A nanobody against a Shewanella regulator: seventeen variants, one question each

The target is an FMN-binding negative transcriptional regulator from Shewanella, or possibly one domain of it. The binder is a nanobody, a single antibody domain that usually grips its target with three loops, CDR1, CDR2 and CDR3. All structures and binding outcomes here are computed predictions, not measurements.

Target sequence: MYIPLAMAMTDESQVFDFIERYPFGLLISNGEQLVPQASHLPFLLDREARAVHCHLARANDHWRLLDGQQVRLVFSGPHAYISPLWYRNQPSVPTWNYSAVHVLGRARCLPATESIPLLMRMCDRFDPELTGRTEVLAPEYVERLSKAIVAVTIEIASLEAKVKYGQHKKTADQQGVFDGLSSSSSAEAQGLAADMLRLDIGTGRD

Starting binder sequence: DVQLQESGGGLVQAGGSLRLSCAASGSISDRGAYGWWRQAPGKEREFVARILRGGRILLADSVKGRFTISIDSAENTLALQMNRLKPEDTAVYYCFALLDYAYWGQGTQVTVSS

In silico complex, binder last:
Amino acid sequence: MYIPLAMAMTDESQVFDFIERYPFGLLISNGEQLVPQASHLPFLLDREARAVHCHLARANDHWRLLDGQQVRLVFSGPHAYISPLWYRNQPSVPTWNYSAVHVLGRARCLPATESIPLLMRMCDRFDPELTGRTEVLAPEYVERLSKAIVAVTIEIASLEAKVKYGQHKKTADQQGVFDGLSSSSSAEAQGLAADMLRLDIGTGRD
Amino acid sequence: DVQLQESGGGLVQAGGSLRLSCAASGSISDRGAYGWWRQAPGKEREFVARILRGGRILLADSVKGRFTISIDSAENTLALQMNRLKPEDTAVYYCFALLDYAYWGQGTQVTVSS
Repeated sequence: MYIPLAMAMTDESQVFDFIERYPFGLLISNGEQLVPQASHLPFLLDREARAVHCHLARANDHWRLLDGQQVRLVFSGPHAYISPLWYRNQPSVPTWNYSAVHVLGRARCLPATESIPLLMRMCDRFDPELTGRTEVLAPEYVERLSKAIVAVTIEIASLEAKVKYGQHKKTADQQGVFDGLSSSSSAEAQGLAADMLRLDIGTGRD
Repeated sequence: DVQLQESGGGLVQAGGSLRLSCAASGSISDRGAYGWWRQAPGKEREFVARILRGGRILLADSVKGRFTISIDSAENTLALQMNRLKPEDTAVYYCFALLDYAYWGQGTQVTVSS
């Protein structure tokens, strides 16, 4: 990923927080005929193991060549179009601001005996109220479901993290961008503005 | 998690004034943006005003010179002073906080009679 120095997020704890905040990502691996394979999946970060876990439907052929392969995971944060009409300093050009994390690592397909524990860990992460609701998530149904999936672990080899929120612009331009985003009815624009405030990046404050 | 509660809506004659208040359940953050949006019947929700905790204000063009937005940190409230009200200002007014997410109040009705 192209990461200018001013846009780099280098603190591993912050990168891991990003993955947990935006856990629905993209698994990319080598494919046939020089076309990469890609699957959109929820991921579970395991900080102690320095690994990221997921599962694929067994009917999704992506898993068949995945074991032992080097892969790239992509986690996407907020993003929005930035109009040059929002800048105080003109002329200027349009751009997109965004944040993203890439994980490079080795994939390992887990044995079937590890599928149910992984599924239950993911349920606890995304819906802790579901844990113990056996009238909804019946054990025999969970067992049948576990046979229809392949559990996968990606051991983290390296992290690449970018936050492009306009921090390289002059204060007045940052204020104009934040005004444009925060007064837009677009959910994308408001989501980016909220994250700019949370991180105090690109808002033109102080 | 932030809860927002509006008050001060009602019926007023054209040319009159109203003051809306919004109480926040948590402390108003130095990093937050706070404001008001409105929705008239059959229309989309539209931006009215926003203030940062440093006093920087943005107003919609339709309300500039008539509306004033402020934060009272001691009372932990957001206020919208609405002067020279027009029938087209008739709407449900929503308190809004932009923090780690967008948070909305339940709304308060403002009706401006001609």

Residues are numbered sequentially along each chain. In a swap such as L98Y, the binder's Leu98 becomes Tyr.

The starting design sits on target helices and nearby loops. In CDR1, the backbone of Asp30 hydrogen-bonds to target Arg205, the side chain of Arg31 hydrogen-bonds to the backbone of target Arg198, and Ala33 rests on target Phe178. In CDR2, Arg50 and Arg56 both form salt bridges with target Asp179, Leu52 covers Phe178, and Leu58 lies against Asp179. In CDR3, Leu98 nestles against target Ala193, Ala194 and Leu197. Framework residues Trp37 and Phe47 rest on the target's serines 183 to 185. Each variant below is compared with the baseline, meaning the best design so far.

1. How is predicted binding affected by R50V + L98F + Y101T, one swap in CDR2 and two in CDR3?
Result: Negatively, and by a wide margin, so the baseline stays. Arg50 had paired with target Asp179, Leu98 had sat against Ala193, Ala194 and Leu197, and Tyr101 had only grazed Arg21 and Ala194. The model finds no reliable placement for the variant. Phe is bulkier than Leu and may fit poorly at 98, but the three swaps can't be separated.

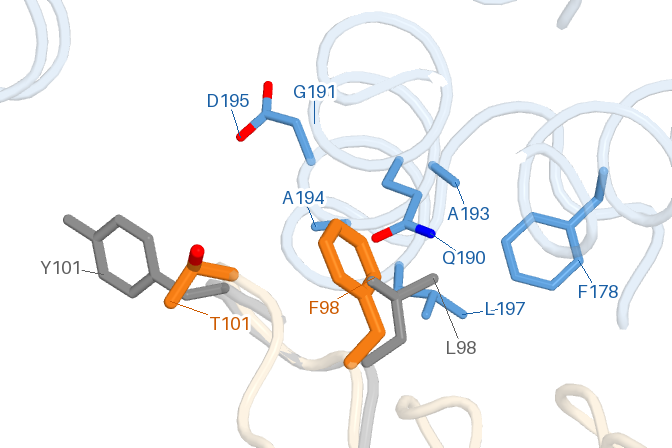
L98F and Y101T laid onto the earlier design's pose, with old side chains gray, new ones orange and target residues, including Ala193, Ala194 and Leu197, blue. Each close-up shows one of several predicted models, with close polar atoms joined by dashes; the discussion ignores those that don't recur across predictions.

2. After R56S + L58F in CDR2 and D100S in CDR3, does the binder bind the target more or less avidly?
Result: Much less avidly, the model predicts; the baseline is unchanged. Arg56 had held a salt bridge with target Asp179 and lain against Gln175, Leu58 had also touched Asp179, and Asp100 had made only slight contact. No dependable pose emerges for the variant. A likely factor is that Ser56 has no charge to offer Asp179, though the other swaps may contribute.

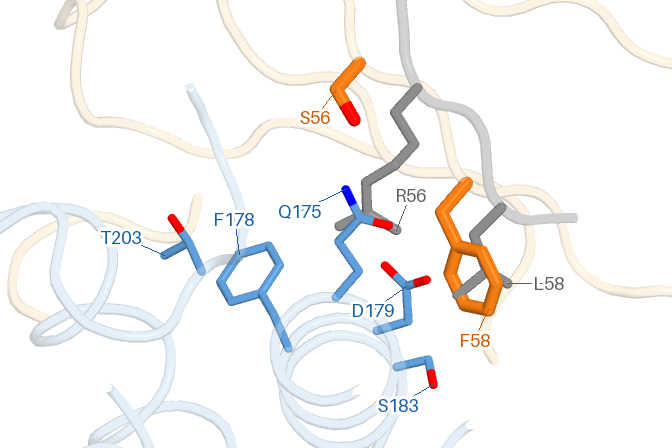
R56S and L58F in close-up, with target Gln175, Phe178 and Asp179 among the residues drawn.

3. Could you describe how the G32E variant, a CDR1 swap, fares against the target compared with the baseline?
Result: It fares far worse in the prediction, and the baseline stands. Gly32 had only brushed target Leu197, and the model can't place the variant with confidence. Glu is larger and negatively charged, which probably suits the neighborhood of a greasy leucine badly.

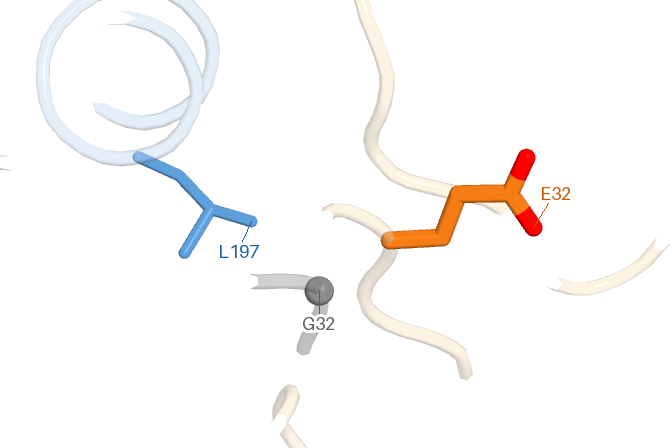
G32E in close-up beside target Leu197.

4. Would L98Y, in CDR3, disrupt binding to the target?
Result: Yes, severely, according to the prediction; the baseline is kept. Leu98 had been in contact with target Ala193, Ala194 and Leu197, a largely nonpolar patch. The variant yields no trustworthy pose, so its new contacts can't be read. Tyr is bulkier than Leu and carries a polar hydroxyl, and either feature may be a poor match here.

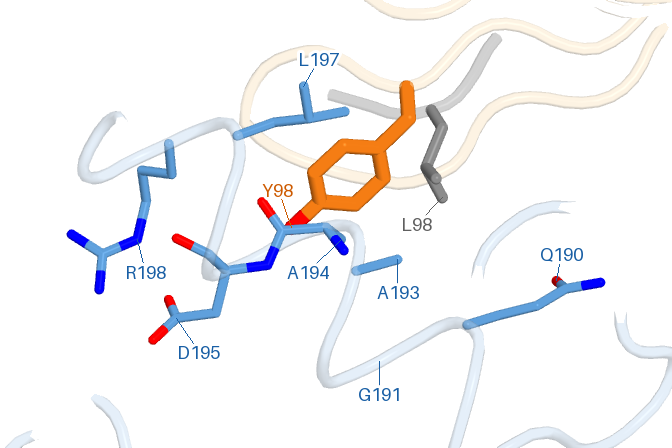
L98Y laid onto the earlier design's pose, near target Ala193, Ala194 and Leu197.

5. How is predicted binding affected by L98N, at the same CDR3 position?
Result: Negatively, again by a large amount, and the baseline remains. The contacts at stake are the same: Leu98 against target Ala193, Ala194 and Leu197. Once more the model offers no firm placement. Asn is close to Leu in size but polar, so the loss of a greasy side chain is the probable problem.

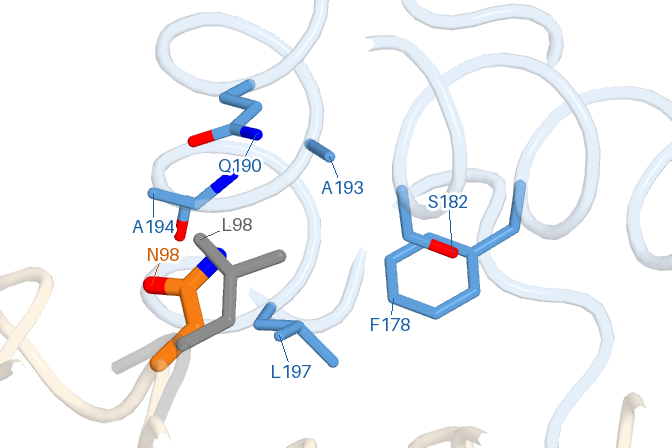
L98N laid onto the earlier design's pose, near target Ala193, Ala194 and Leu197.

6. After L99Y, one position along in CDR3, does the binder bind the target more or less avidly?
Result: More avidly, the model predicts, and this variant becomes the new baseline. Leu99 had lightly touched target Ala194 and Leu197. Tyr99 still touches only lightly, but also reaches Asp195 and Arg198. The larger side chain may help by spreading over more of the surface, though such faint contacts explain the gain only in part.

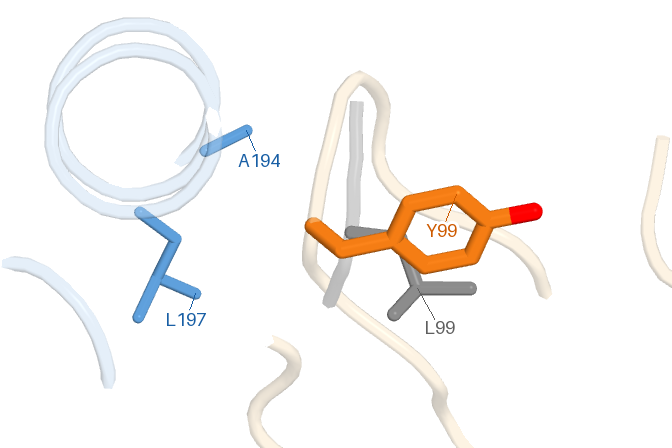
L99Y in close-up, with target Ala194 and Leu197.

7. Could you describe how the R50S + L52F + R56G variant, with all three swaps in CDR2, fares compared with the baseline?
Result: It fares far worse by prediction, so the baseline stays. Arg50 and Arg56 had both paired with target Asp179, while Leu52 had covered Phe178. The variant has no reliable pose. Removing both positive charges facing Asp179 at once is a plausible cause, but the trio doesn't show which swap matters most.

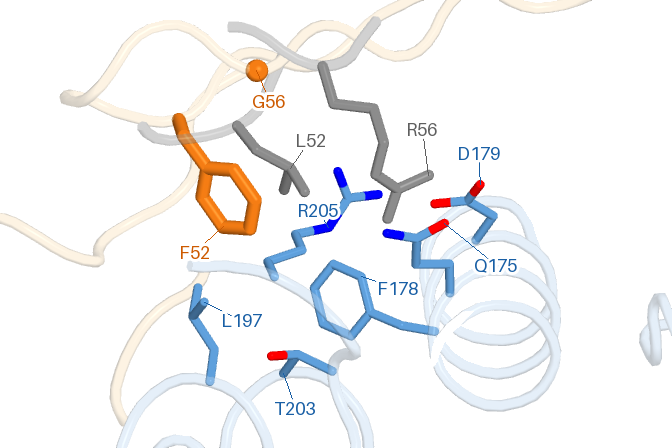
L52F and R56G in close-up, with target Gln175, Phe178 and Asp179 among the residues drawn.

8. Would L52F alone, in CDR2, disrupt binding to the target?
Result: Yes, predicted binding is plainly weaker, though not drastically, and the baseline is kept. Phe52 stays on target Phe178 and adds Leu197. Meanwhile Leu98 loses its contacts with Ser182 and Gln190, and Arg31 no longer sits close to the like-charged Arg205. With gains and losses mixed, the contacts don't settle why binding drops.

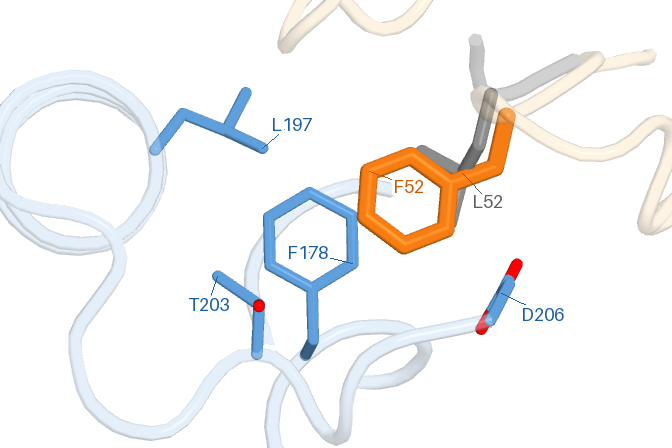
L52F in close-up, with target Phe178, Leu197 and Thr203 among the residues drawn.

9. How is predicted binding affected by G32D + A33I in CDR1 and Y99K in CDR3?
Result: Negatively, and strongly; the baseline doesn't move. All three original residues had made only light contacts: Gly32 with target Leu197, Ala33 with Phe178 and Leu197, and Tyr99 with Ala194, Asp195, Leu197 and Arg198. The model can't settle the variant. Asp32 brings a negative charge beside Leu197, as Glu32 did, which may hurt, but the other two swaps aren't cleared.

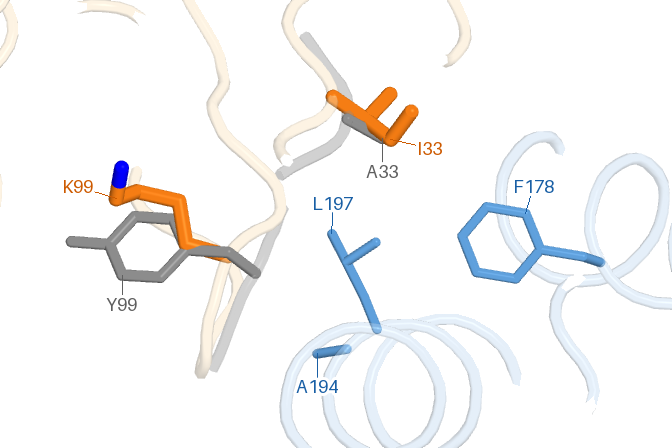
A33I and Y99K in close-up, with target Phe178, Ala194 and Leu197.

10. After A33L in CDR1 and R50S + L52F in CDR2, does the binder bind the target more or less avidly?
Result: More avidly, in the model's estimate, and the variant becomes the baseline. Leu33 now rests firmly on target Phe178, and Phe52 covers Phe178, Leu197 and Thr203. Ser50 gives up Arg50's salt bridge with Asp179 and its hydrogen bond to Ser182, and Leu98 loses some contacts. The added greasy surface probably outweighs those losses. Since L52F alone did worse, it seems to need A33L, R50S or both.

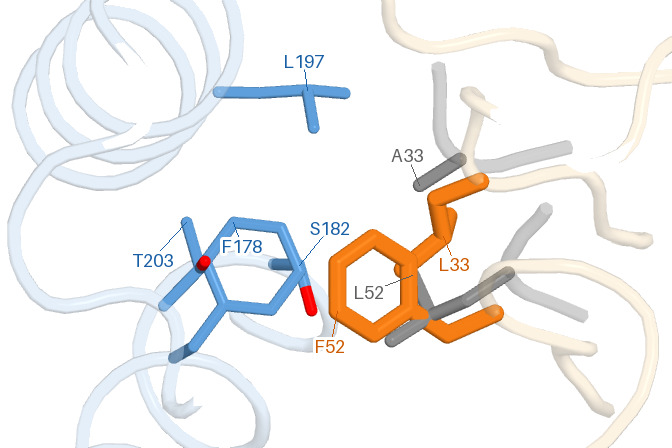
A33L and L52F in close-up, with target Phe178, Leu197 and Thr203 among the residues drawn.

11. Could you describe how the variant with R56G in CDR2 and Y101G + A102S in CDR3 fares compared with the baseline?
Result: Far worse, the prediction says, and the baseline holds. Gly56 loses Arg56's salt bridge with target Asp179 and its contact with Gln175. Gly101 no longer touches Arg21, while Ser102 grazes Gln190 just as Ala102 did. Phe52 trades Thr203 for Arg205, and Leu98 gains Leu197. The missing charge at 56 is a likely contributor, not a proven one.

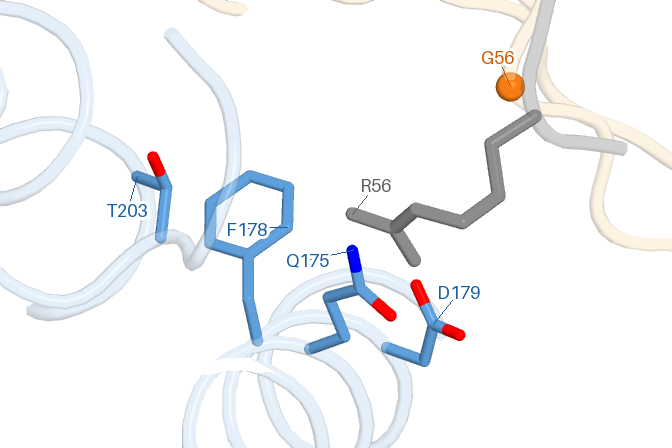
R56G in close-up, with target Gln175, Phe178, Asp179 and Thr203.

12. Would F52Y + R53E + R56Y, all in CDR2, disrupt binding to the target?
Result: Yes, heavily, by prediction; the baseline stays. Tyr52 keeps target Phe178 and Leu197 but swaps Thr203 for Arg205. Glu53 gives up Arg53's salt bridge with Asp200 and forms one with Arg205 instead. Tyr56 keeps only a hydrogen bond to Asp179. Losing the positive charge at 56 may weaken the hold on Asp179, but the three effects are entangled.

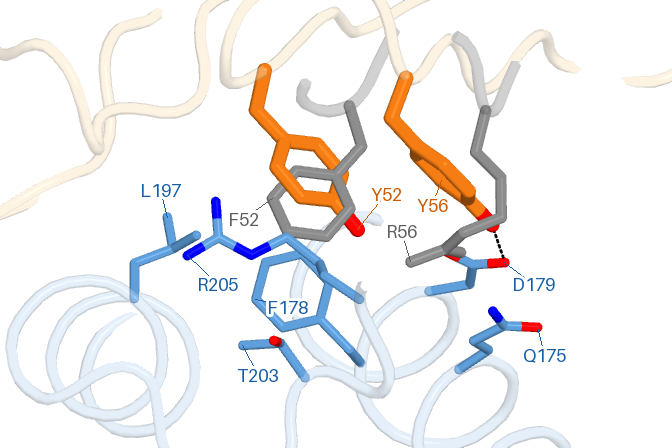
F52Y and R56Y in close-up, with target Phe178, Asp179 and Arg205 among the residues drawn.

13. How is predicted binding affected by G32N, in CDR1?
Result: It isn't, really; the variant ranks about level, so the baseline is retained. Gly32's faint touch on target Leu197 disappears, and Phe52 loses Thr203. Unlike Glu or Asp, Asn carries no charge, which may be why it is tolerated.

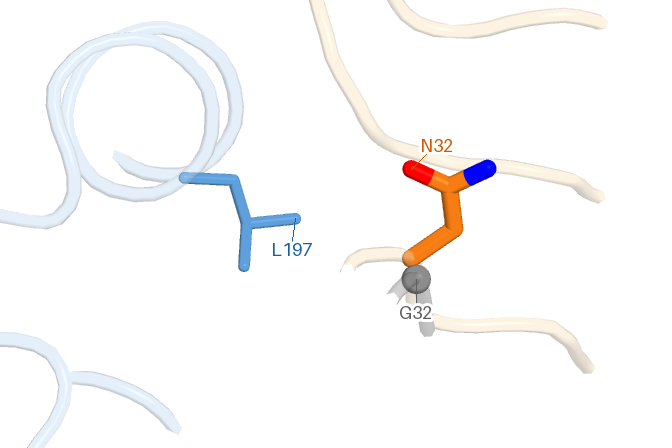
G32N in close-up beside target Leu197.

14. After G32N in CDR1 and Y99K + A102S in CDR3, does the binder bind the target more or less avidly?
Result: More avidly, it is predicted, and this variant takes over as the baseline. Asn32 and Lys99 keep the light contacts of the residues they replace. Ser102 turns Ala102's slight touch on target Gln190 into a hydrogen bond, and Leu98 regains Leu197. The new polar pairing probably helps. G32N alone was neutral, so the gain seems to lie in the other swaps or in the combination.

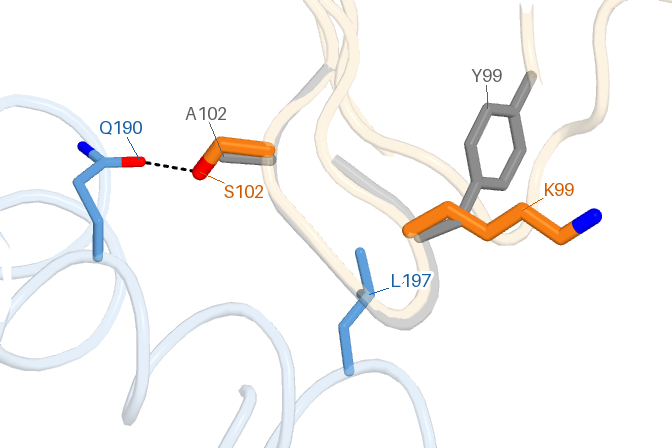
Y99K and A102S in close-up, with target Gln190 and Leu197.

15. Could you describe how the R56G variant, a single CDR2 swap, fares compared with the baseline?
Result: It fares worse in the prediction, clearly but not drastically, and the baseline stays. Gly56 loses the salt bridge with target Asp179 and the contact with Gln175, only grazing Arg205. Phe52 gains Arg205, while Arg53 loses a hydrogen bond to Thr203 and Asp100 loses Arg198. With no other swap involved, the missing positive charge is the likeliest reason.

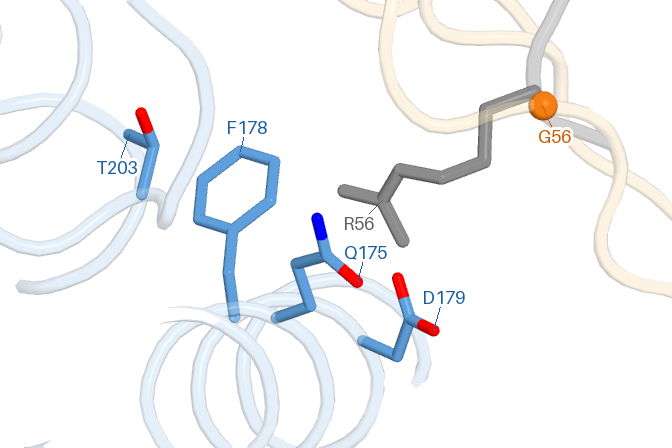
R56G in close-up, with target Gln175, Phe178, Asp179 and Thr203.

16. Would S29N in CDR1, R56G in CDR2 and Y101G in CDR3 together disrupt binding to the target?
Result: Yes, predicted binding falls sharply, and the baseline is kept. Ser29 had no steady contact, Arg56 had held target Asp179 and Gln175, and Tyr101 had grazed Arg21 and Ala194. The variant gets no dependable pose. Loss of Arg56's charge probably contributes, but R56G alone did less damage, so something in the added swaps may matter too.

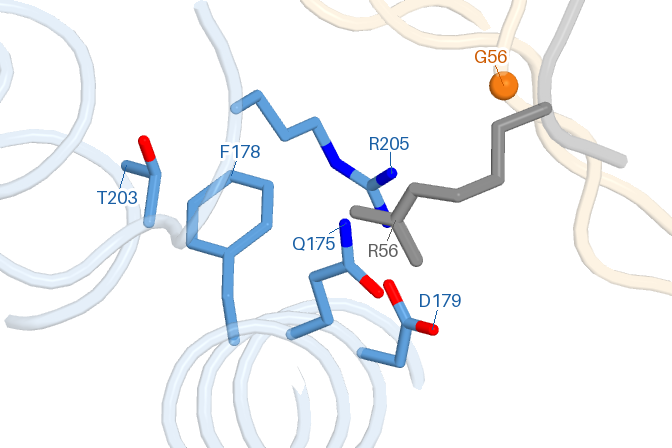
R56G in close-up, with target Gln175, Phe178 and Asp179 among the residues drawn.

17. How is predicted binding affected by S29N alone, in CDR1?
Result: It isn't, noticeably, and the baseline is unchanged. Neither Ser29 nor Asn29 has a steady contact with the target, so a swap between two small, uncharged polar residues plausibly matters little.

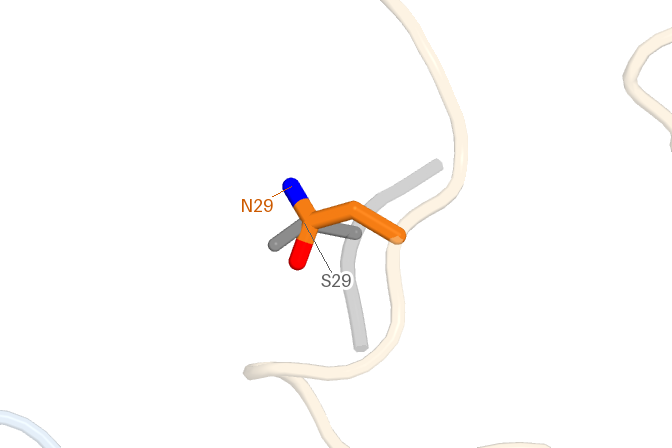
S29N in close-up, with no target residue near enough to be drawn.

The best design overall is the variant from trial 14, which combines L99Y, later replaced by Y99K, with A33L + R50S + L52F and G32N + A102S. It is predicted to bind far better than the starting design, though confidence in its modelled interface is only moderate.

Final binder sequence: DVQLQESGGGLVQAGGSLRLSCAASGSISDRNLYGWWRQAPGKEREFVASIFRGGRILLADSVKGRFTISIDSAENTLALQMNRLKPEDTAVYYCFALKDYSYWGQGTQVTVSS

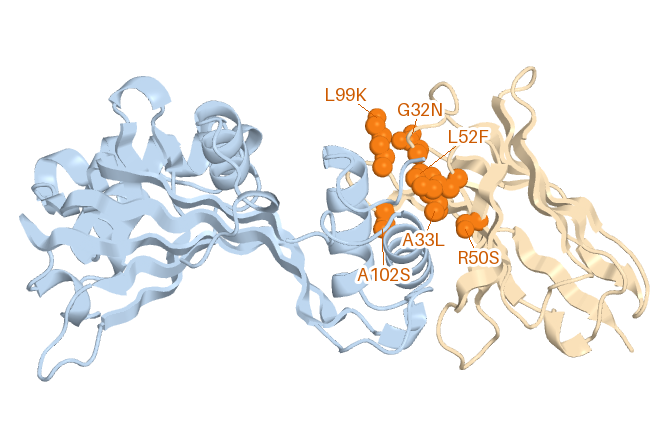
The whole final complex, with the target pale blue, the binder pale orange and the side chains that differ from the start shown as orange spheres.

What does this target want from a binder? The predictions favor a greasy center with charged and polar contacts around it. Position 98 should stay Leu, against target Ala193, Ala194 and Leu197: Tyr and Asn each failed alone, and Phe failed in a group. Leu33 and Phe52 suit target Phe178 as part of a set, but Phe52 alone did worse.

Position 56 calls for Arg, facing target Asp179. Gly alone weakened predicted binding, and Ser and Tyr appeared only in losing groups. Arg50 looks more expendable, since Ser50 belongs to a winning set. Arg53, which pairs with target Asp200, is best kept, though Glu was tried there only alongside other swaps.

At 102, Ser is favored for its hydrogen bond to target Gln190, but it succeeded in one group and failed in another. At 99, Tyr helped alone and Lys was accepted within a winning group. At 32, avoid acidic residues: Glu failed alone and Asp failed in company, while Asn was neutral. Changes at 58, 100 and 101 came only in losing groups, so caution is sensible there, and position 29 seems to matter little. Trp37 and Phe47, resting on the target's serines, were never varied, so their importance remains untested.